The target is 60S ribosomal protein L28 from Mucorales, possibly just one domain of it.

Target sequence: MRHFHLKRNQYWRPIVNLDQIWSLAGEGVREKYKNTEKVPVVDALQNGYGKVLAKGKVGQPIIVRTRFVSRRAEEKIKAAGGVVELIA

Starting nanobody binder, numbered sequentially along the chain: QVQLQESGGGLVQPGGSLRLSCAASGDISSFNAMGWYRQAPGHQRELVAVKIRDGSTEYTESVKGRFTISRDNARKMVYLQMNSLKPEDTAVYYCNALLLRRDGGEWYKHSYWGQGTQVTVSS

Predicted starting complex, target first:
């Protein structure tokens, strides 16, 4: 539960970095898809995050659905063979 | 089907340079990413450099500032210029191309690999 008084509840768009992106996909998802032709989808907004930022590595193709992605995060996702789908 | 063939590997002294080439058998402009991976004995294959269709590039940290990836769609070639080579760069280098497609709400990947070219950096 987020604290109500931190910057008067300015925490409206919590962030997630790429080093945490696979944990949002779920237990075993990275390994399940590693040797298949399918590419998993992770919805950052559905997981409570408004922004995807670039710290960390992606390392495998993934589709990231999000309201916001930094340029560097998108470049890293694309370099790993994935795509960012921007959602409203 | 696209076939990839690497060339340009060899033996070089520390501090030297090599230019790897990857020739594709077909059009490469539609691939989402093309790049280079390497595998040293006893290690897993790792990304070295990749050039994305949008023109941006990514490098593994250990080669930044020393390696440069480039692409020539008209000649169907991808290159890796390797400068200031170190013994740690010794590995088999593989060219890779990735095609990403969406079908019926699901996402699919197709990955194409060359056979590899050996780079050895030793005194």
């Amino acid at each position: 539960m987020r604290h109500f008084h931190l910057k008067r509840n300015q925490y409206w768009r919590p962030i997630v970095n790429l080093d945490q992106i696979w944990s949002l996909a779920g237990e075993g998802v990275r390994e399940k898809y590693k040797n298949t032709e399918k590419v998993p989808v992770v919805d950052a907004l559905q997981n409570g995050y408004g922004k995807v930022l670039a710290k960390g590595k992606v390392g495998q193709p993934i589709i990231v659905r999000t309201r916001f992605v930094s340029r560097r995060a998108e470049e890293k996702i694309k370099a790993a063979g994935g795509v960012v789908e921007l959602i409203a | 089907q696209v076939q990839l063939q690497e060339s340009g590997g060899g033996l070089v002294q520390p501090g030297g340079s090599l230019r790897l080439s990857c020739a594709a058998s077909g059009d490469i402009s539609s691939f989402n990413a093309m790049g280079w991976y390497r595998q040293a004995p006893g290690h897993q294959r790792e990304l070295v450099a990749v050039k994305i269709r949008d023109g941006s590039t990514e490098y593994t940290e250990s080669v930044k500032g020393r390696f440069t990836i480039s692409r020539d769609n008209a000649r169907k070639m991808v290159y890796l210029q390797m400068n200031s080579l170190k013994p740690e760069d010794t590995a088999v280098y593989y060219c890779n191309a990735l095609l990403l497609r969406r079908d019926g709400g699901e996402w699919y990947k197709h990955s194409y690999w060359g056979q590899g070219t050996q780079v050895t950096v030793s005194s």

Every structure and effect described here comes from comparing computed predictions, not from measurement.

## Round 1: L98F/R102K/Y108W/H110F

Should the binder's L98F/R102K/Y108W/H110F variant be considered a downgrade from the starting design? No, it is predicted to be essentially a lateral move, so the starting design remains the current lead.

Each new CDR3 residue does its predecessor's job. Phe98 rests on target Gly81, Lys102 keeps the salt bridge to target Glu85, Trp108 lies against target Glu37 and Lys38, and Phe110 only grazes Glu37. Binder Lys109 trades some contact with target Thr36 and Glu37 for contact with Gly81.

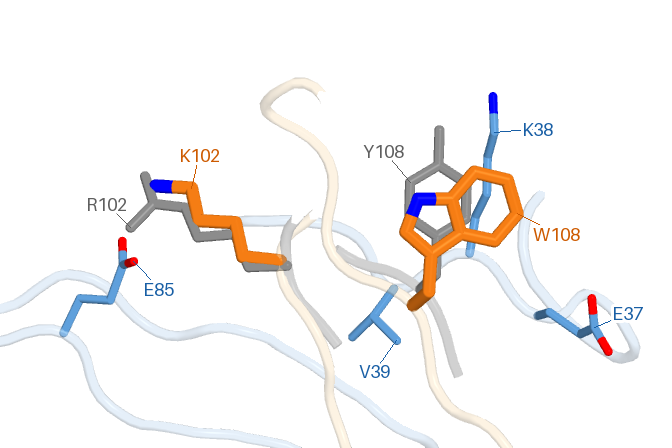
Y108W and R102K beside target Glu37, Lys38, Val39 and Glu85, with old side chains gray, new ones orange and target residues blue. In every panel, a dashed line is a polar contact in that particular model; the text goes by what most predictions agree on, which may be fewer bonds.

## Round 2: S56I

What would you expect S56I to do to the strength of binding, if anything? Probably nothing, according to the prediction, and it is not kept.

In CDR2, Ile56 sits against target Glu75 as serine does, while binder Leu100 loses touch with target Val83. The larger, greasier side chain finds no new partner here.

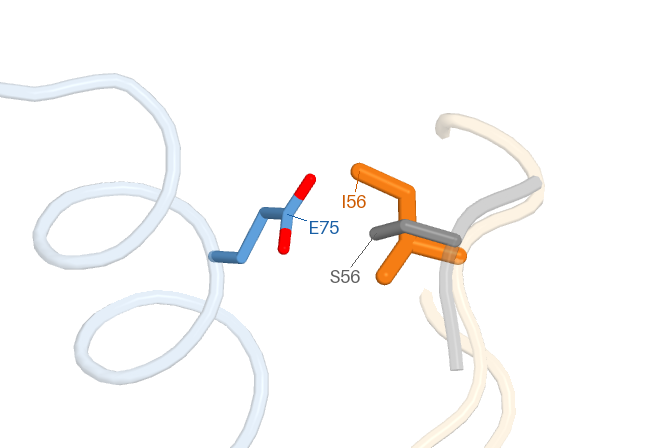
S56I next to target Glu75.

## Round 3: V50M/I52Y/L100Q/K109H

Does the V50M/I52Y/L100Q/K109H variant still hold onto the target as well as before? No, it is predicted to hold on far less well, and the current lead stands.

The variant cannot be placed reliably, so only the old contacts offer clues. Binder Val50 and Ile52 cover target Ala79, Leu100 meets target Gly82 and Val83, and Lys109 hydrogen bonds to the target backbone at Thr36 and Glu37. Added bulk in CDR2 or altered chemistry in CDR3 could be responsible.

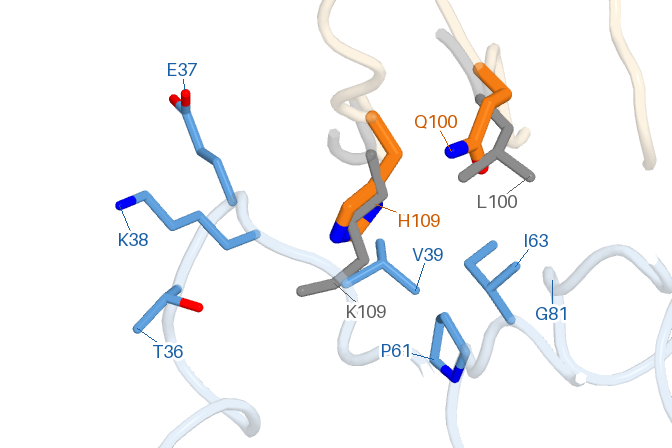
K109H and L100Q overlaid on the earlier pose, near target Thr36, Glu37, Pro61 and Gly81.

## Round 4: Y108G/H110Y

What happens to affinity when Y108G/H110Y is introduced into the binder? Predicted affinity falls sharply, and both mutations are dropped.

No dependable binding arrangement emerges. Glycine removes the ring that binder Tyr108 lays against target Glu37 and Lys38, and it may loosen CDR3. Since binder His110 hardly reaches the target, Y108G is the likelier cause, though it is not tested alone.

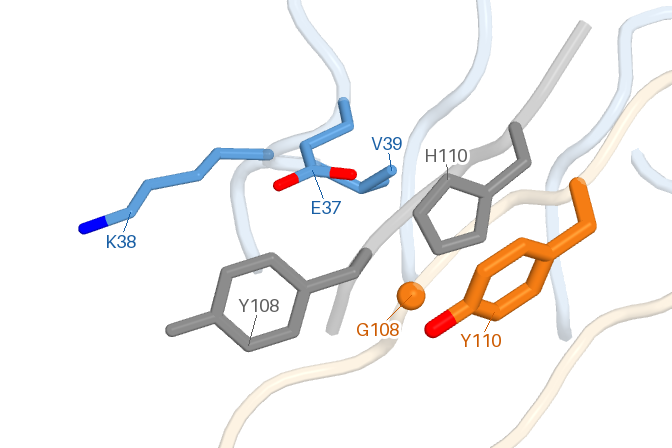
Y108G and H110Y beside target Glu37, Lys38 and Val39.

## Round 5: S56I/H110K

Is S56I/H110K a step down from the current lead? No, it is computed to be a sideways step, and the current lead is unchanged.

Binder Ile56 again meets target Glu75. Lys110 gives up histidine's faint contact with target Glu37, and binder Arg102 comes near the similarly charged target Arg65. Position 110 appears to contribute little.

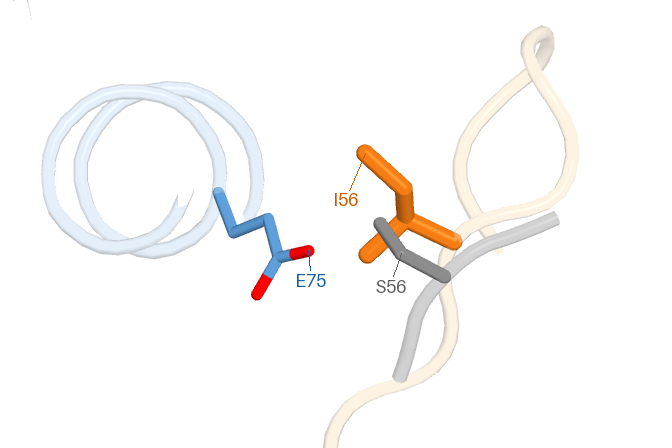
S56I alongside target Glu75.

## Round 6: D54A/L98P

How would you expect D54A/L98P to affect binding? The prediction is that it weakens it, so neither mutation is kept.

Binder Ala54 cannot form aspartate's salt bridge with target Lys78, and Pro98 scarcely reaches target Gly81. Binder Lys109 also loses its hydrogen bond to target Thr36. Gains elsewhere, including a hydrogen bond from binder Ser56 to target Glu75, apparently fail to compensate. Both the lost charge and proline's backbone restriction may matter.

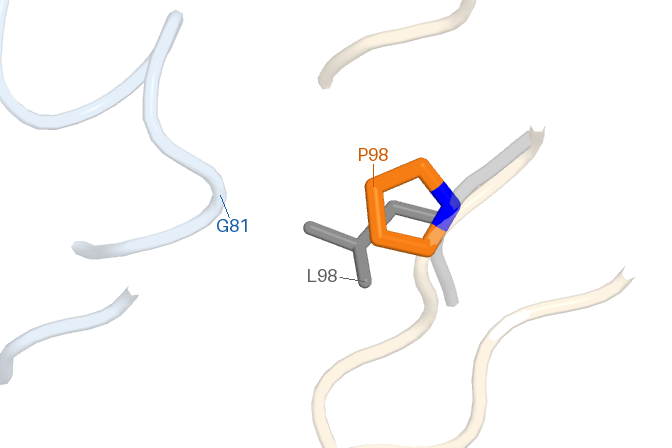
L98P next to target Gly81.

## Round 7: D54F

Does the binder grip the target as well with D54F? No, its modelled grip is far weaker, and Asp54 stays.

Phenylalanine removes the negative charge that pairs with target Lys78, and the binder no longer settles into a reliable position. The penalty exceeds that of the variant carrying Ala54, which suggests that the bulky ring does harm beyond breaking the salt bridge.

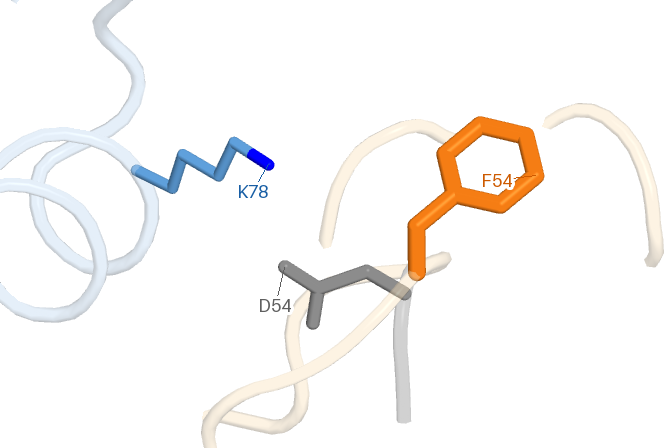
D54F overlaid on the earlier pose, beside target Lys78.

## Round 8: I52T

What becomes of affinity when I52T is introduced? Predicted affinity rises greatly, and this variant becomes the current lead.

Binder Thr52 touches the same target helix residues as isoleucine, Lys78 and Ala79, while binder Leu100 gains contact with target Gly81. These contacts do not explain so large a gain. A smaller, more polar side chain may simply fit better beside the helix and its charged lysine.

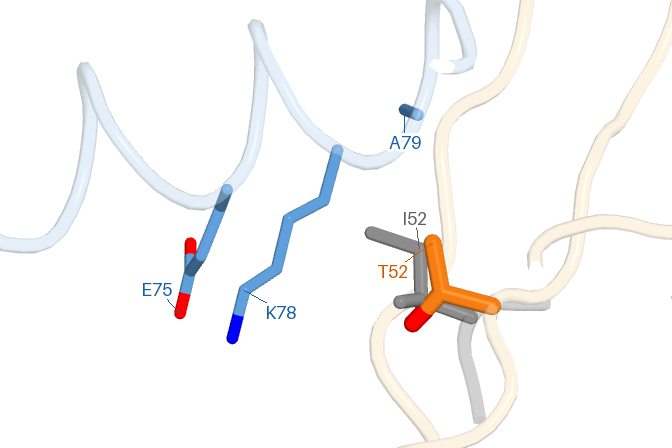
I52T with target Glu75, Lys78 and Ala79.

## Round 9: S56E/L98V/Y108H/K109S

Should S56E/L98V/Y108H/K109S count as a downgrade from the current lead? Yes, a large predicted downgrade, and it is set aside.

Binder Glu56 puts a negative charge beside target Glu75, and His108 loses tyrosine's contact with target Lys38. Ser109 keeps the main-chain hydrogen bond with target Glu37 but lacks lysine's reach to the target backbone at Tyr33 and Thr36. Val98 still meets target Gly81. Repulsion and lost contacts plausibly add up.

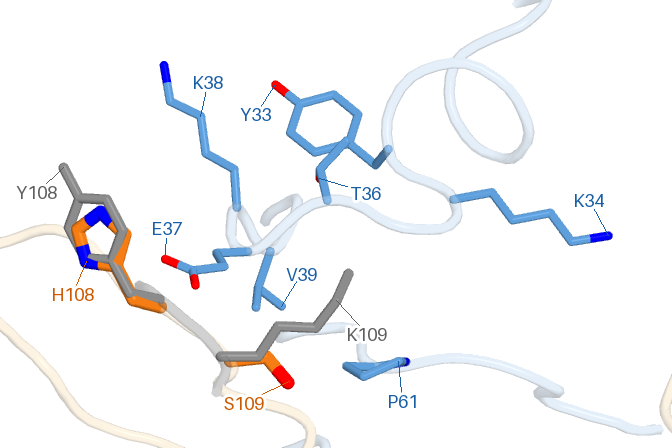
K109S and Y108H near target Tyr33, Thr36, Glu37, Lys38 and Pro61.

## Round 10: R102K/W107K

What, if anything, should R102K/W107K do to binding strength? It is expected to weaken it severely, so the current lead stays.

The variant has no trustworthy placement. In the current lead, Trp107 pairs its backbone with target Val39 and lays its ring over target Ile63, Val83 and Glu85. Lysine is a poor match for that largely hydrophobic patch. Because R102K is tolerated in round 1, suspicion falls mainly on W107K.

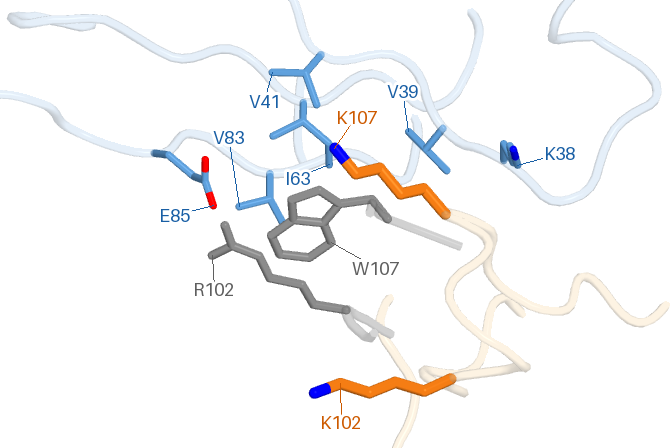
W107K and R102K overlaid on the earlier pose, with target Val39, Ile63, Val83 and Glu85.

## Round 11: E58N/H110R

Does the E58N/H110R variant hold on as well as the current lead? No, it is predicted to hold on less well and is not kept.

Binder Glu58 forms a salt bridge with target Arg72 despite lying near target Glu75. Neutral Asn58 loses both the attraction and the repulsion, and the attraction seems to matter more. Arg110 merely brushes target Glu37, while binder Thr52 and Leu100 lose contact with target Ala79 and Gly81, respectively.

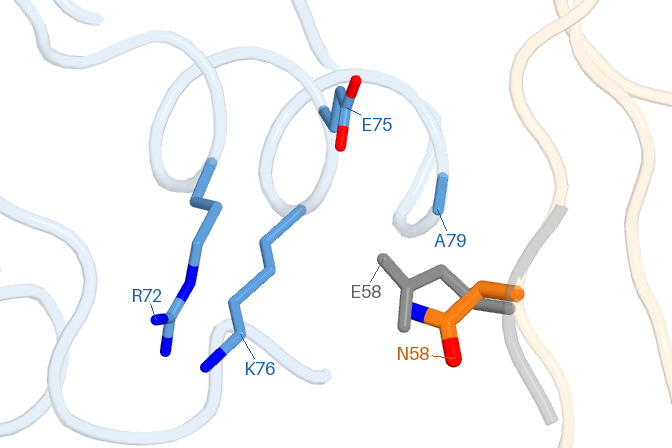
E58N among target Arg72, Glu75, Lys76 and Ala79.

## Round 12: D103Y/S111N

How does affinity respond to D103Y/S111N? Computed affinity holds steady, and the current lead is retained.

Neither CDR3 position makes lasting contact with the target before or after, which probably explains the tolerance. Binder Lys109 gains a hydrogen bond to the backbone of target Lys38, and binder Leu100 slips off target Gly81.

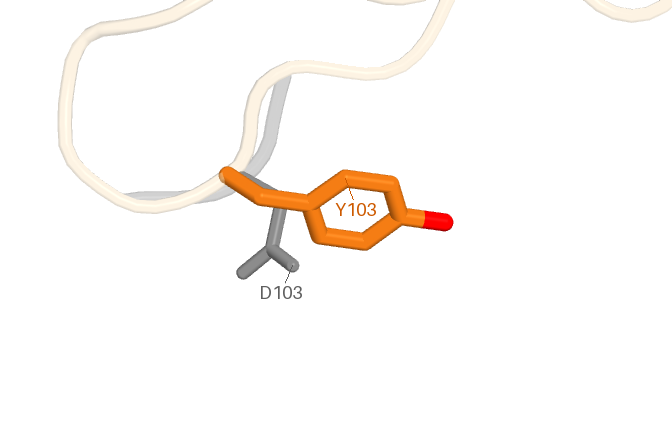
D103Y, with no target residue close enough to be drawn.

## Round 13: V50L/L98Y/R102N/H110Y

Is V50L/L98Y/R102N/H110Y a downgrade from the current lead? Yes, it is predicted to be a severe one, and it is discarded.

The binder's position becomes too uncertain to read new contacts. Leu50 and Tyr98 add bulk where the current lead meets the small target residues Ala79 and Gly81, and Asn102 cannot form a salt bridge with target Glu85. Crowding is possible, but Phe98 is tolerated in round 1, so the cause remains unresolved.

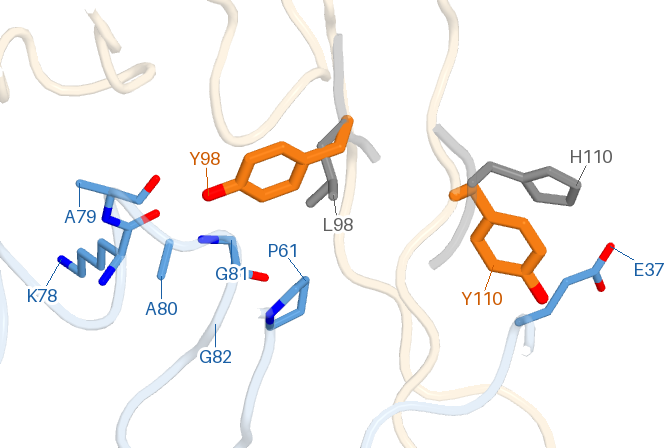
L98Y and H110Y overlaid on the earlier pose, near target Glu37, Pro61, Ala79 and Gly81.

## Round 14: A33R/R102Y

What effect would you expect A33R/R102Y to have on binding? It probably strengthens it, going by the prediction, and both mutations join the current lead.

In CDR1, Ala33 only skims target Lys78, whereas the longer Arg33 rests against target Ala79 and hydrogen bonds to its backbone. Binder Tyr102 gives up the salt bridge with target Glu85, so that pairing appears dispensable. The new arginine is the more plausible source of the gain, though the two mutations are not separated.

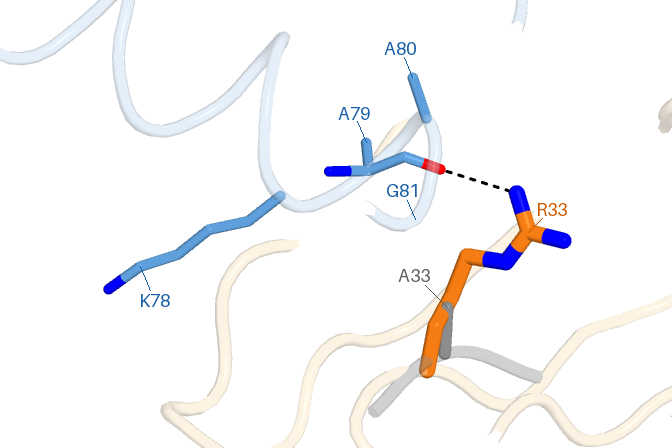
A33R beside target Lys78, Ala79, Ala80 and Gly81.

## Round 15: F31M/S56I/R101S/S111Y

Does the binder keep its hold on the target with F31M/S56I/R101S/S111Y? Yes, and it is predicted to hold even better, so all four mutations are carried forward.

Binder Ile56 now lies against target Glu75 and Lys78, perhaps along their hydrocarbon stems. Tyr111 lightly touches target Pro61, Met31 and Ser101 make no stable contact, and binder Arg33 retains only its hydrogen bond to target Ala79. S56I is neutral in round 2, so any benefit from it presumably depends on the surrounding mutations.

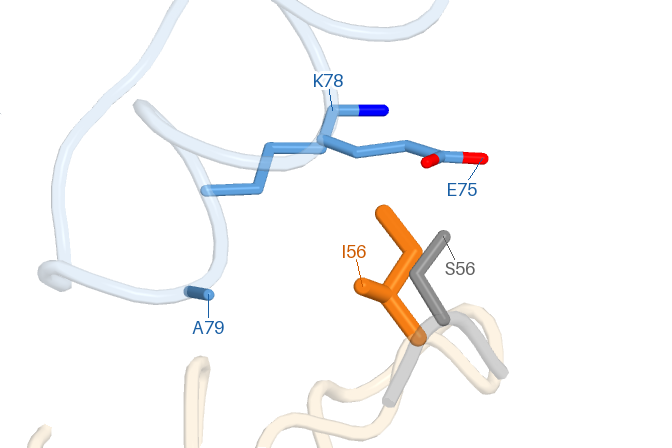
S56I with target Glu75, Lys78 and Ala79.

## Round 16: R33Y/I56H/L98Y/L100Y

What happens to affinity with R33Y/I56H/L98Y/L100Y? Modelled affinity falls steeply, and the current lead stands.

No convincing complex forms. The mutations replace the arginine that bonds to target Ala79, the isoleucine on target Glu75 and Lys78, and the leucines over target Gly81 and Gly82. Four rings may be too much for a surface approached so closely, but none can be blamed individually.

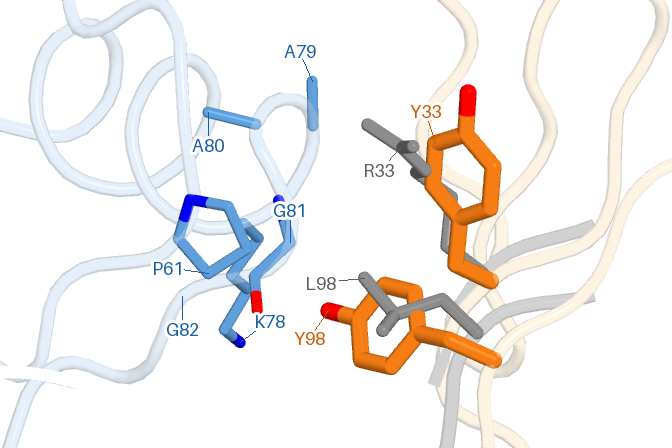
R33Y and L98Y overlaid on the earlier pose, near target Pro61 and Lys78 through Gly82.

## Round 17: T52Y

Should T52Y be regarded as a step down from the current lead? Yes, a large one in the prediction, so Thr52 stays.

Binder Tyr52 still reaches target Lys78, but binder Val50 loses target Ala79, and binder Ile56 loses target Glu75 and Lys78. The big ring seems to prop CDR2 away from the helix, consistent with the gain from a smaller residue in round 8.

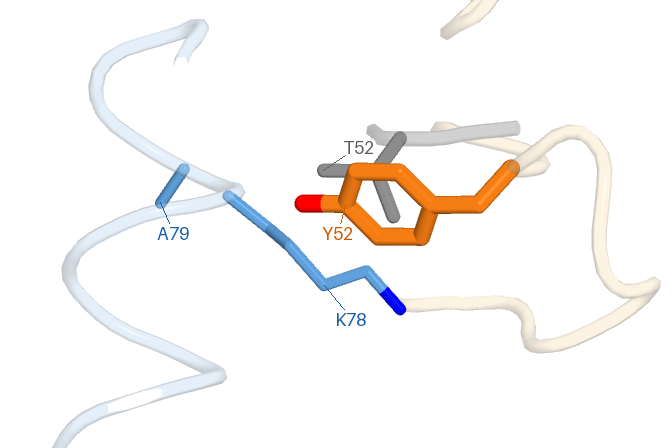
T52Y beside target Lys78 and Ala79.

## Round 18: Y108F

What would you expect Y108F to do to binding strength? Probably nothing, as computed, and it is not adopted.

Binder Phe108 lies against target Glu37 and Lys38 just as tyrosine does, so the hydroxyl appears unnecessary. Tryptophan is also tolerated here, whereas variants containing glycine or histidine fare badly, suggesting that a sizeable aromatic face is what counts.

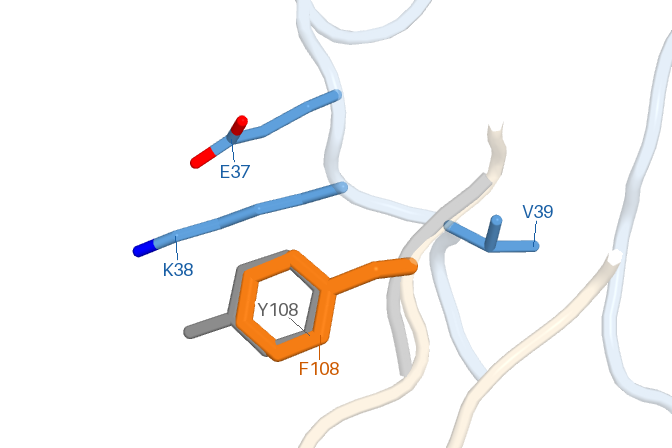
Y108F beside target Glu37, Lys38 and Val39.

## What the target wants

The best design overall carries F31M/A33R/I52T/S56I/R101S/R102Y/S111Y. It is predicted to bind far better than the starting design, with a confidently modelled interface.

Final sequence: QVQLQESGGGLVQPGGSLRLSCAASGDISSMNRMGWYRQAPGHQRELVAVKTRDGITEYTESVKGRFTISRDNARKMVYLQMNSLKPEDTAVYYCNALLLSYDGGEWYKHYYWGQGTQVTVSS

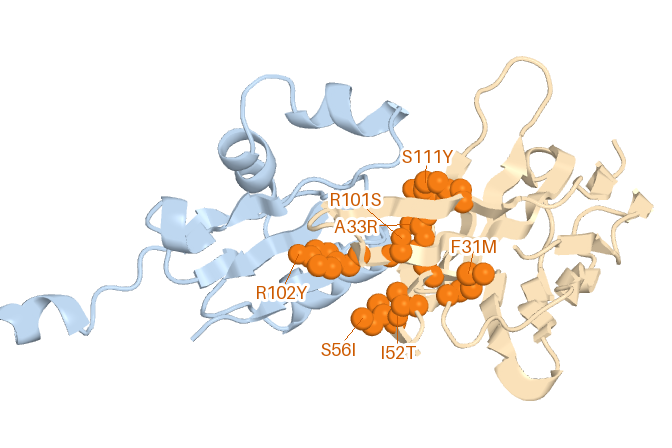
The whole final complex, with the target pale blue, the binder pale orange and side chains that differ from the start as orange spheres.

Along the target helix, the predictions favor a compact CDR2 with matching charges. Binder Val50 and a small Thr52 fit against target Ala79 and Lys78, while acidic Asp54 and Glu58 pair with target Lys78 and Arg72. Threonine at 52 is the only gain traced to a single mutation. A long hydrogen bond donor at binder position 33 and isoleucine at 56 also suit this helix, though their support comes from combined mutations.

In CDR3, the predictions favor leucines at 98 and 100 over target Gly81 and Gly82, tryptophan at 107 against target Val39 and Ile63, a large aromatic at 108, and lysine at 109 to reach the target backbone at Tyr33 and Thr36. Binder positions 102, 103, 110 and 111 appear more forgiving.

The predictions most clearly disfavor bulky rings at binder positions 52 and 54. Combined mutations also argue against a negative charge at 56, losing the acid at 58, crowding several rings around target Ala79 to Gly82, and giving up the aromatic and long basic side chains at binder positions 107 to 109.